The target is a DUF4440 domain-containing protein from Chloroflexota, and the sequence used here may be one domain of it. Its binding site spans strands, helices and loops, with a hydrophobic patch bordered by charged side chains.

Target sequence: MTHHPAIQEVIDLHTFFEAWLGGALPATDAAFARFMDATDPGFTLIGPDGATMHAAAVADWIRGAHATRPGFRLWTTDHQLCYADGVCALVTYLEWQMRDGVTTCRISTALFVAAPGAPNGFAWRHVHETWRTPG

The starting design is a 76-residue minibinder: MLTEEEKGSKKREHKFLKKQMKKTKKKIKKAKNADERINAFAQFLFILNYFPGVDLDDELRELLQELEDAVEESSQ

All structures and changes in binding described here come from computation, and none has been observed in an experiment.

The binder's second helix lies across the hydrophobic patch, where its F46, I47 and Y50 meet target W61, while its N39 and Q43 hydrogen-bond to the backbone of target T52. The following loop sets binder P52 against target F72 and V102. From the first helix, binder F16 rests on target G64, A65 and T68, binder E13 forms salt bridges with target R69 and R99, and binder K23 pairs with target D60. Each design is built from and compared with the parent sequence, meaning the best design so far. Replacements always refer to the binder.

The first design combines N49Q and Y50F in the second helix, and its predicted effect is negative. The longer glutamine trades a hydrogen bond to target D49 for one to target R106. Phenylalanine lacks the tyrosine hydroxyl, so it gives up hydrogen bonds to target E95 and R106 and sits against L21 and W61. Either replacement, or their combination, could account for the loss.

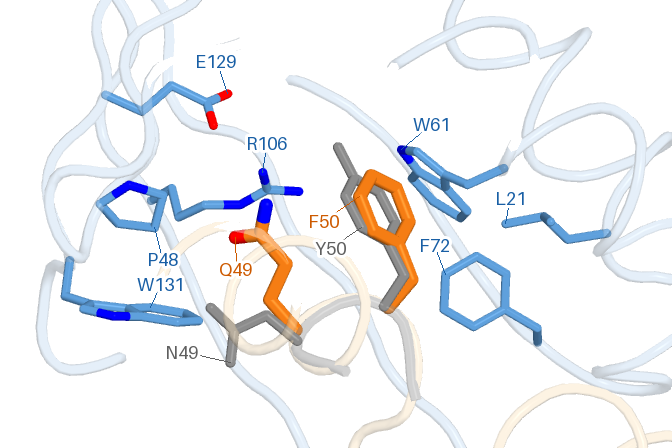
N49Q and Y50F, with old side chains in gray and new ones in orange, among target residues in blue, including W61, R106 and W131. Dashes in these pictures mark polar contacts in a single prediction; the text follows the consensus of the predictions, so the two can differ.

With R12Q, E13I, F16L and F46K, the second design comes out far behind in the prediction. It cannot be placed reliably on the target, so only the old contacts offer clues. Isoleucine cannot keep the salt bridges of binder E13, and lysine brings a charge to where binder F46 lay against target L45, G47, P48, M53 and W61. Burying an unpaired charge there is probably costly.

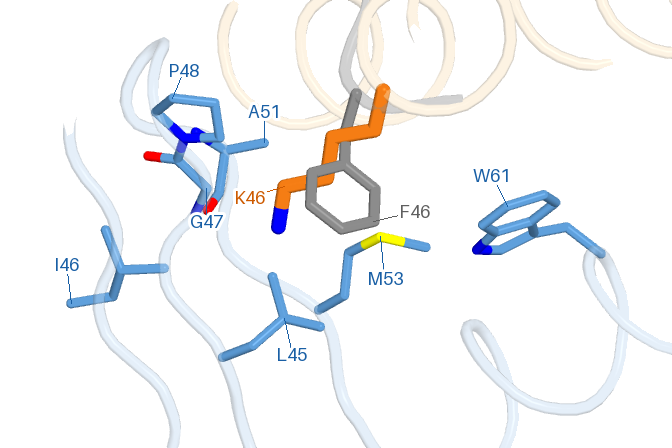
F46K, laid onto the parent's pose, near target L45, P48, M53 and W61.

Pairing Y50F with P52T is expected to hurt greatly. Binder F50 still touches target W61. In the loop, threonine hydrogen-bonds to target Q97 and T104 but loses proline's contact with target F72 and its backbone hydrogen bond to R69. The new polar contacts may be a poor exchange for a rigid, nonpolar ring.

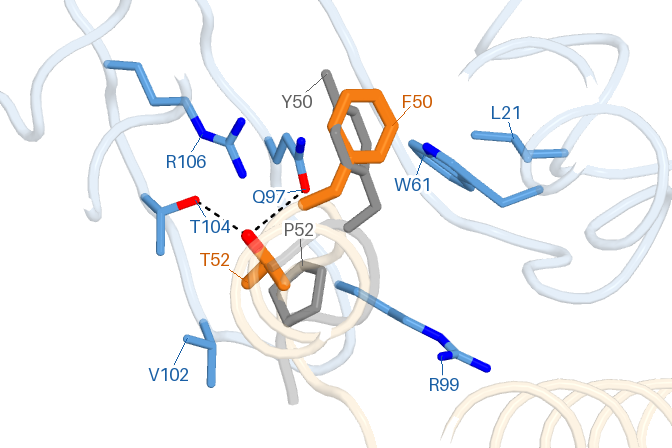
Y50F and P52T beside target W61, Q97, V102 and T104.

The design carrying F16Y and G53N is far inferior by the score, and its binding geometry is uncertain. Tyrosine adds a hydroxyl where binder F16 lies against target G64, A65 and T68. Binder G53 only grazes target R99 and V102, but glycine allows backbone angles that are difficult for most residues, which may matter to the loop.

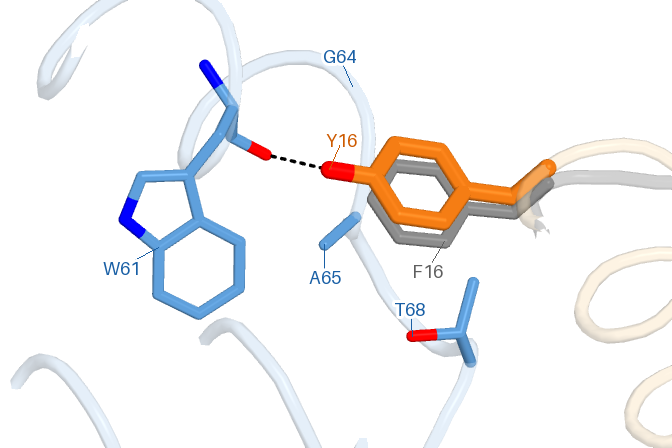
F16Y alongside target W61, G64, A65 and T68.

For Y50L with G53L, the predicted effect is strongly negative. No dependable model of the complex emerges. Leucine offers neither the aromatic face that binder Y50 presents to target W61 nor its hydrogen bonds, and the loop again loses its glycine. Either could be responsible.

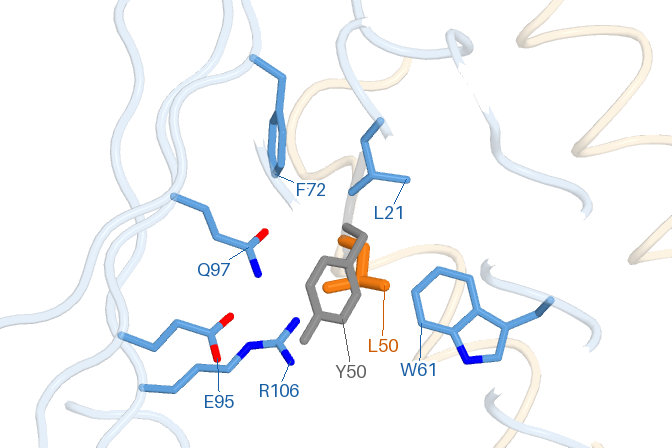
Y50L surrounded by target L21, W61, E95, Q97 and R106.

I47T and P52W together fall far behind the parent sequence in the prediction. Threonine turns a nonpolar contact with target W61 into a hydrogen bond. Tryptophan, despite its size, keeps only the contact with target V102, losing F72 and the backbone bond to R69. Binder F46 also slips off target P48, suggesting a poorer fit beyond the replaced positions.

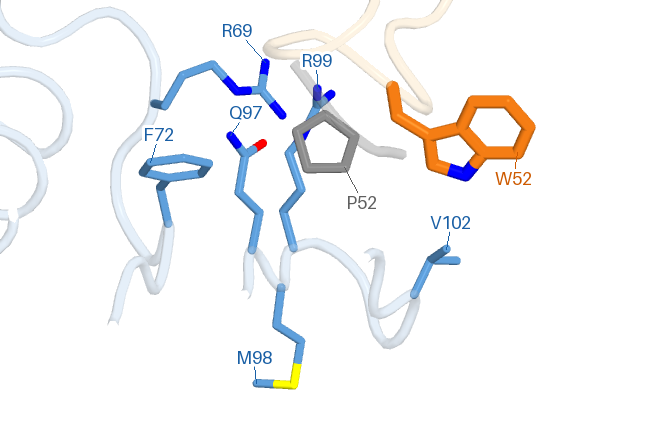
P52W with target R69, F72, Q97 and V102.

The next design makes the replacements K23H, N39A, Y50F and P52D, which are expected to hurt severely. Its position on the target is unresolved. The replacements remove the lysine that pairs with target D60, the amide that bonds to target T52 and the hydroxyl that reaches target E95, and they put a charge at proline's nonpolar contact. The damage cannot be assigned to any one of them.

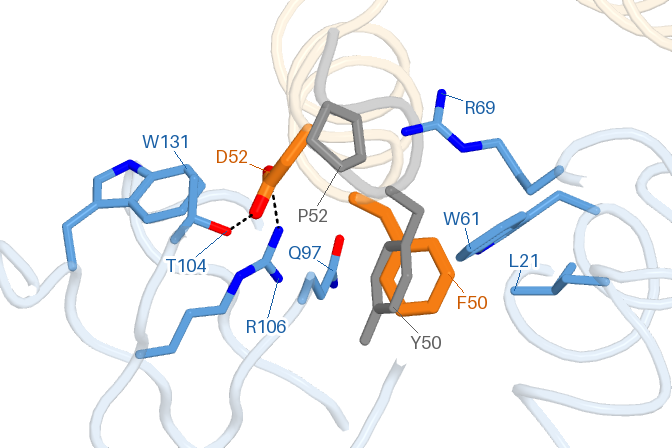
Y50F and P52D near target W61, R69, Q97 and R106.

R37A combined with Y50F comes out ahead in the prediction. Binder position 37, in the second helix, has no lasting contact with the target before or after. Binder F50 loses the hydroxyl's bonds but stays against target W61, Q97 and R106, and its backbone now bonds to target R69. Binder P52 also gains contact with target Q97. The ring therefore seems sufficient here, although the gain could come from an indirect effect of R37A. Both replacements are carried into the new parent sequence.

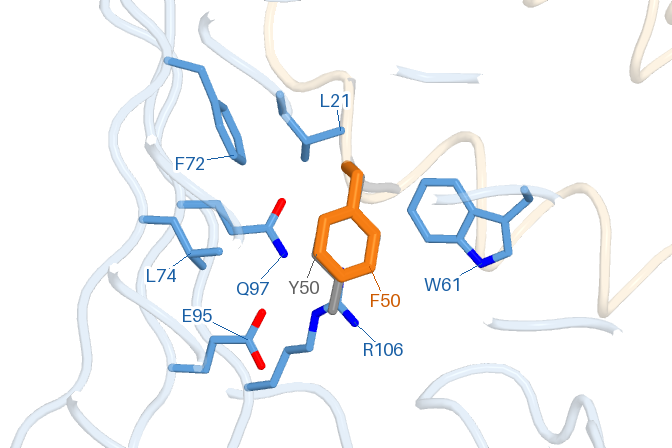
Y50F among target L21, W61, F72, E95, Q97 and R106.

Adding N39L, A42M, F51L and P52F gives a design that is much inferior by the score. Leucine at 39 cannot hydrogen-bond to target T52, while methionine extends the contact with target A51 to G50. In the loop, leucine trades target T68 for W61, and phenylalanine reaches target R99 and T104 but leaves F72. The added hydrophobic contact apparently fails to make up for the lost hydrogen bonds or the altered loop.

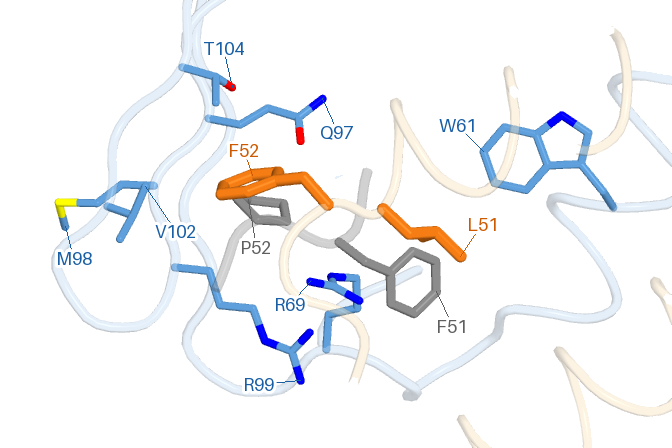
F51L and P52F beside target W61, R69, M98, R99 and V102.

E13D, N39I, F51L and G53D have a large negative predicted effect, and the binder finds no convincing placement. Aspartate shortens the side chain that bridged to target R69 and R99, and isoleucine has no amide to offer target T52. The loop also loses its glycine and the ring that lay on target T68 and R69, so several causes are plausible.

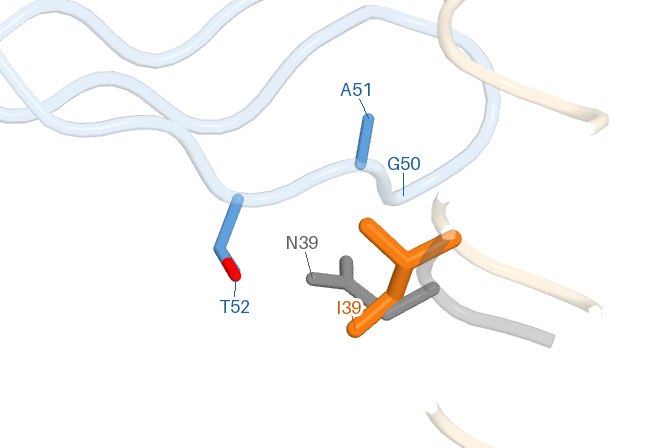
N39I, superimposed on the parent's pose, next to target G50, A51 and T52.

A design with S9A, K27A, I38K and N49Q comes out about level in the prediction, so the parent sequence stays. Alanine touches target P70 as serine did, and binder positions 27 and 38 make no consistent contact. Glutamine again swaps a hydrogen bond with target D49 for one with R106, while binder F50 loses its contacts with target R69, Q97 and R106. Gains and losses may roughly cancel.

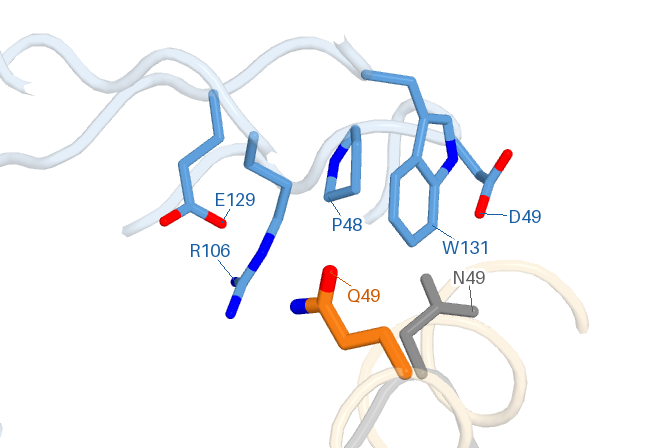
N49Q with target P48, D49, R106 and W131.

R12W and L45Y are expected to hurt substantially. In the parent sequence, binder R12 hydrogen-bonds to the backbone of target A67, and binder L45 leans on target D49. Bulky aromatic rings may fit poorly at these spots, but the modelled complex is too uncertain to show it.

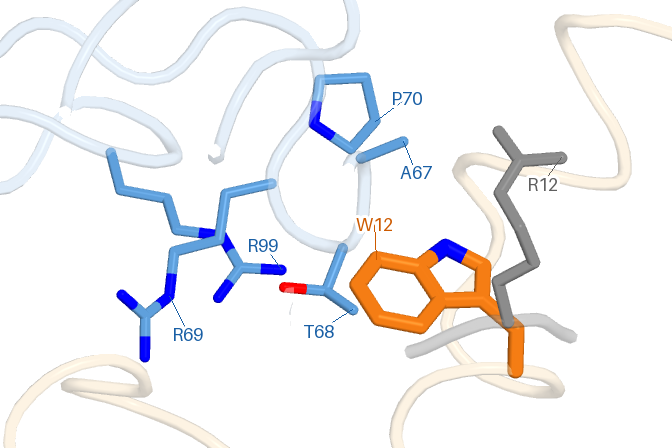
R12W by target A67, T68, R69 and P70.

By the score, the design with K23S and F46D is far inferior, and it has no well-defined binding mode. Serine cannot form the salt bridge to target D60. Aspartate puts a small, charged group in place of the ring at the hydrophobic patch, which would probably leave a gap and carry a high cost for shedding water.

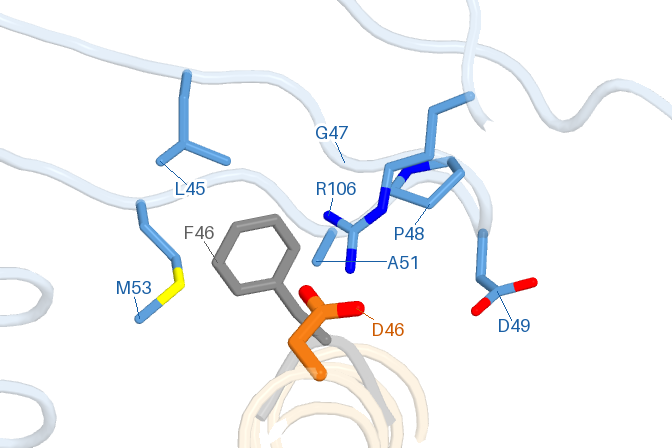
F46D, placed on the parent's pose, near target L45, P48, D49 and M53.

The combination of F16L, A42M, F46E and P52K lands far behind in the prediction, with no trustworthy structure to inspect. Charges now replace both the ring that met target M53 and W61 and the proline that met target F72 and V102. This fits a preference for nonpolar groups at those sites, though the other replacements may contribute.

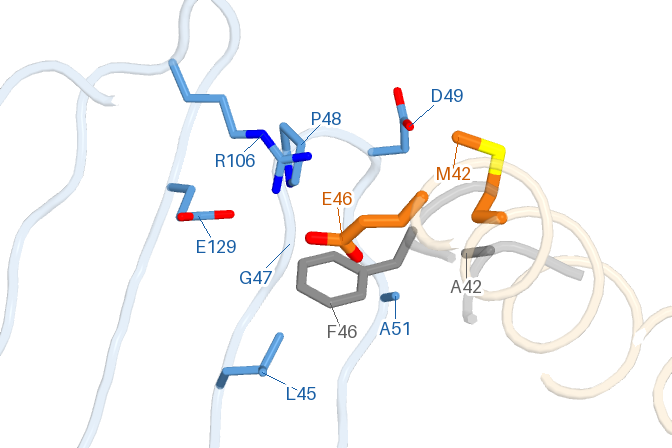
A42M and F46E, overlaid on the parent's pose, near target L45, P48, D49 and A51.

For S9A, I38E, F46Y and A70G, the predicted effect is positive. Tyrosine keeps phenylalanine's contacts with target L45, G47, P48, M53 and W61, and binder A9 still touches target P70. Binder positions 38 and 70, in the second and third helices, have no stable target partner. Elsewhere, binder F16 shifts from target T68 to W61, and binder E13 loses its bridge to target R99. These contacts do not clearly explain the gain. All four replacements pass into the parent sequence.

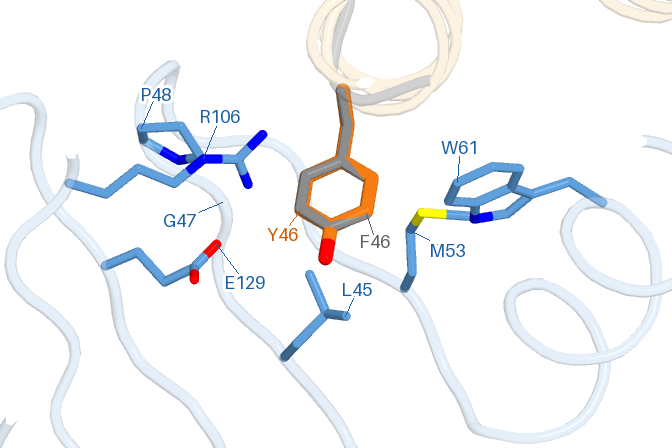
F46Y among target L45, G47, P48, M53 and W61.

E13D with K23V is expected to hurt a great deal. The shorter aspartate pairs with target R99 instead of R69, and valine gives up the salt bridge to target D60. Binder A9 and R12 also lose their hold on target P70 and A67, suggesting that the first helix sits less well.

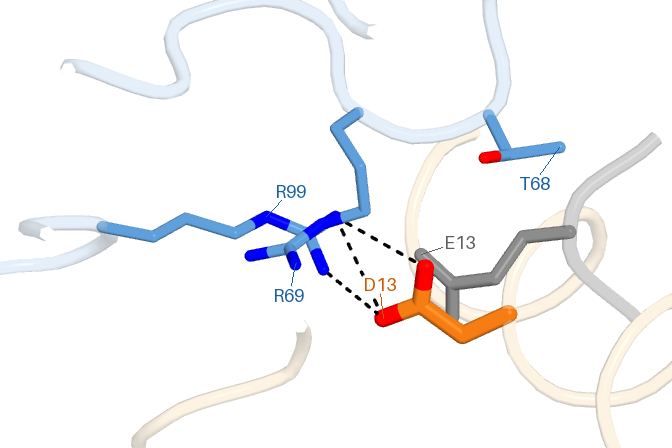
E13D beside target T68, R69 and R99.

E13D with A42R comes out far behind in the prediction. Arginine lies along target G50 and A51 without gaining a salt bridge. Aspartate again switches from target R69 to R99, and the contacts with target P70 and A67 again disappear, even with binder K23 intact. The repeated pattern points to the shorter acid as a liability, although it is never tested alone.

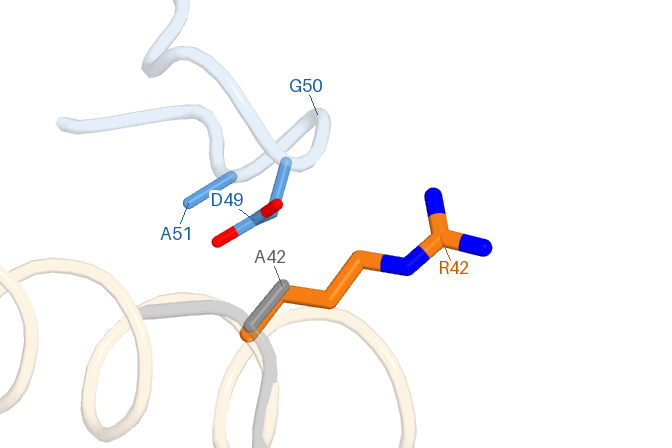
A42R next to target D49, G50 and A51.

The best design overall carries S9A, R37A, I38E, F46Y, Y50F and A70G. It is far superior to the starting design by the score, and its interface is predicted with confidence.

Final sequence: MLTEEEKGAKKREHKFLKKQMKKTKKKIKKAKNADEAENAFAQFLYILNFFPGVDLDDELRELLQELEDGVEESSQ

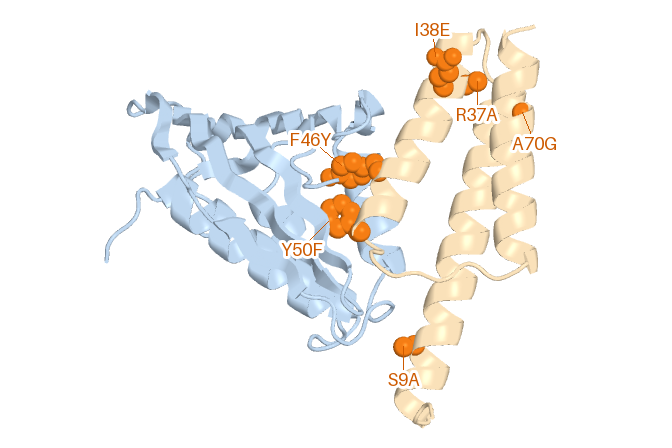
The whole final complex, with the target in pale blue, the binder in pale orange and side chains that differ from the start as orange spheres.

The predictions favor a binder that covers the patch around target W61 with aromatic and nonpolar side chains. That means tyrosine or phenylalanine at binder positions 46 and 50, with Y46 and F50 in the best design, supported by binder F16 and I47. In the loop they favor keeping binder F51, P52 and G53, with the proline against target F72 and V102. Around this core they favor polar groups of the right reach: binder E13 for target R69, binder K23 for target D60, binder R12 for the backbone of target A67, and the amides of binder N39 and Q43 for target T52.

The predictions argue against a charge at binder position 46, replacing the loop's proline or glycine, shortening the glutamate at 13, and putting a large side chain at 42. Because every design changes several positions at once, these preferences are inferred from recurring patterns, and none is established for a single replacement.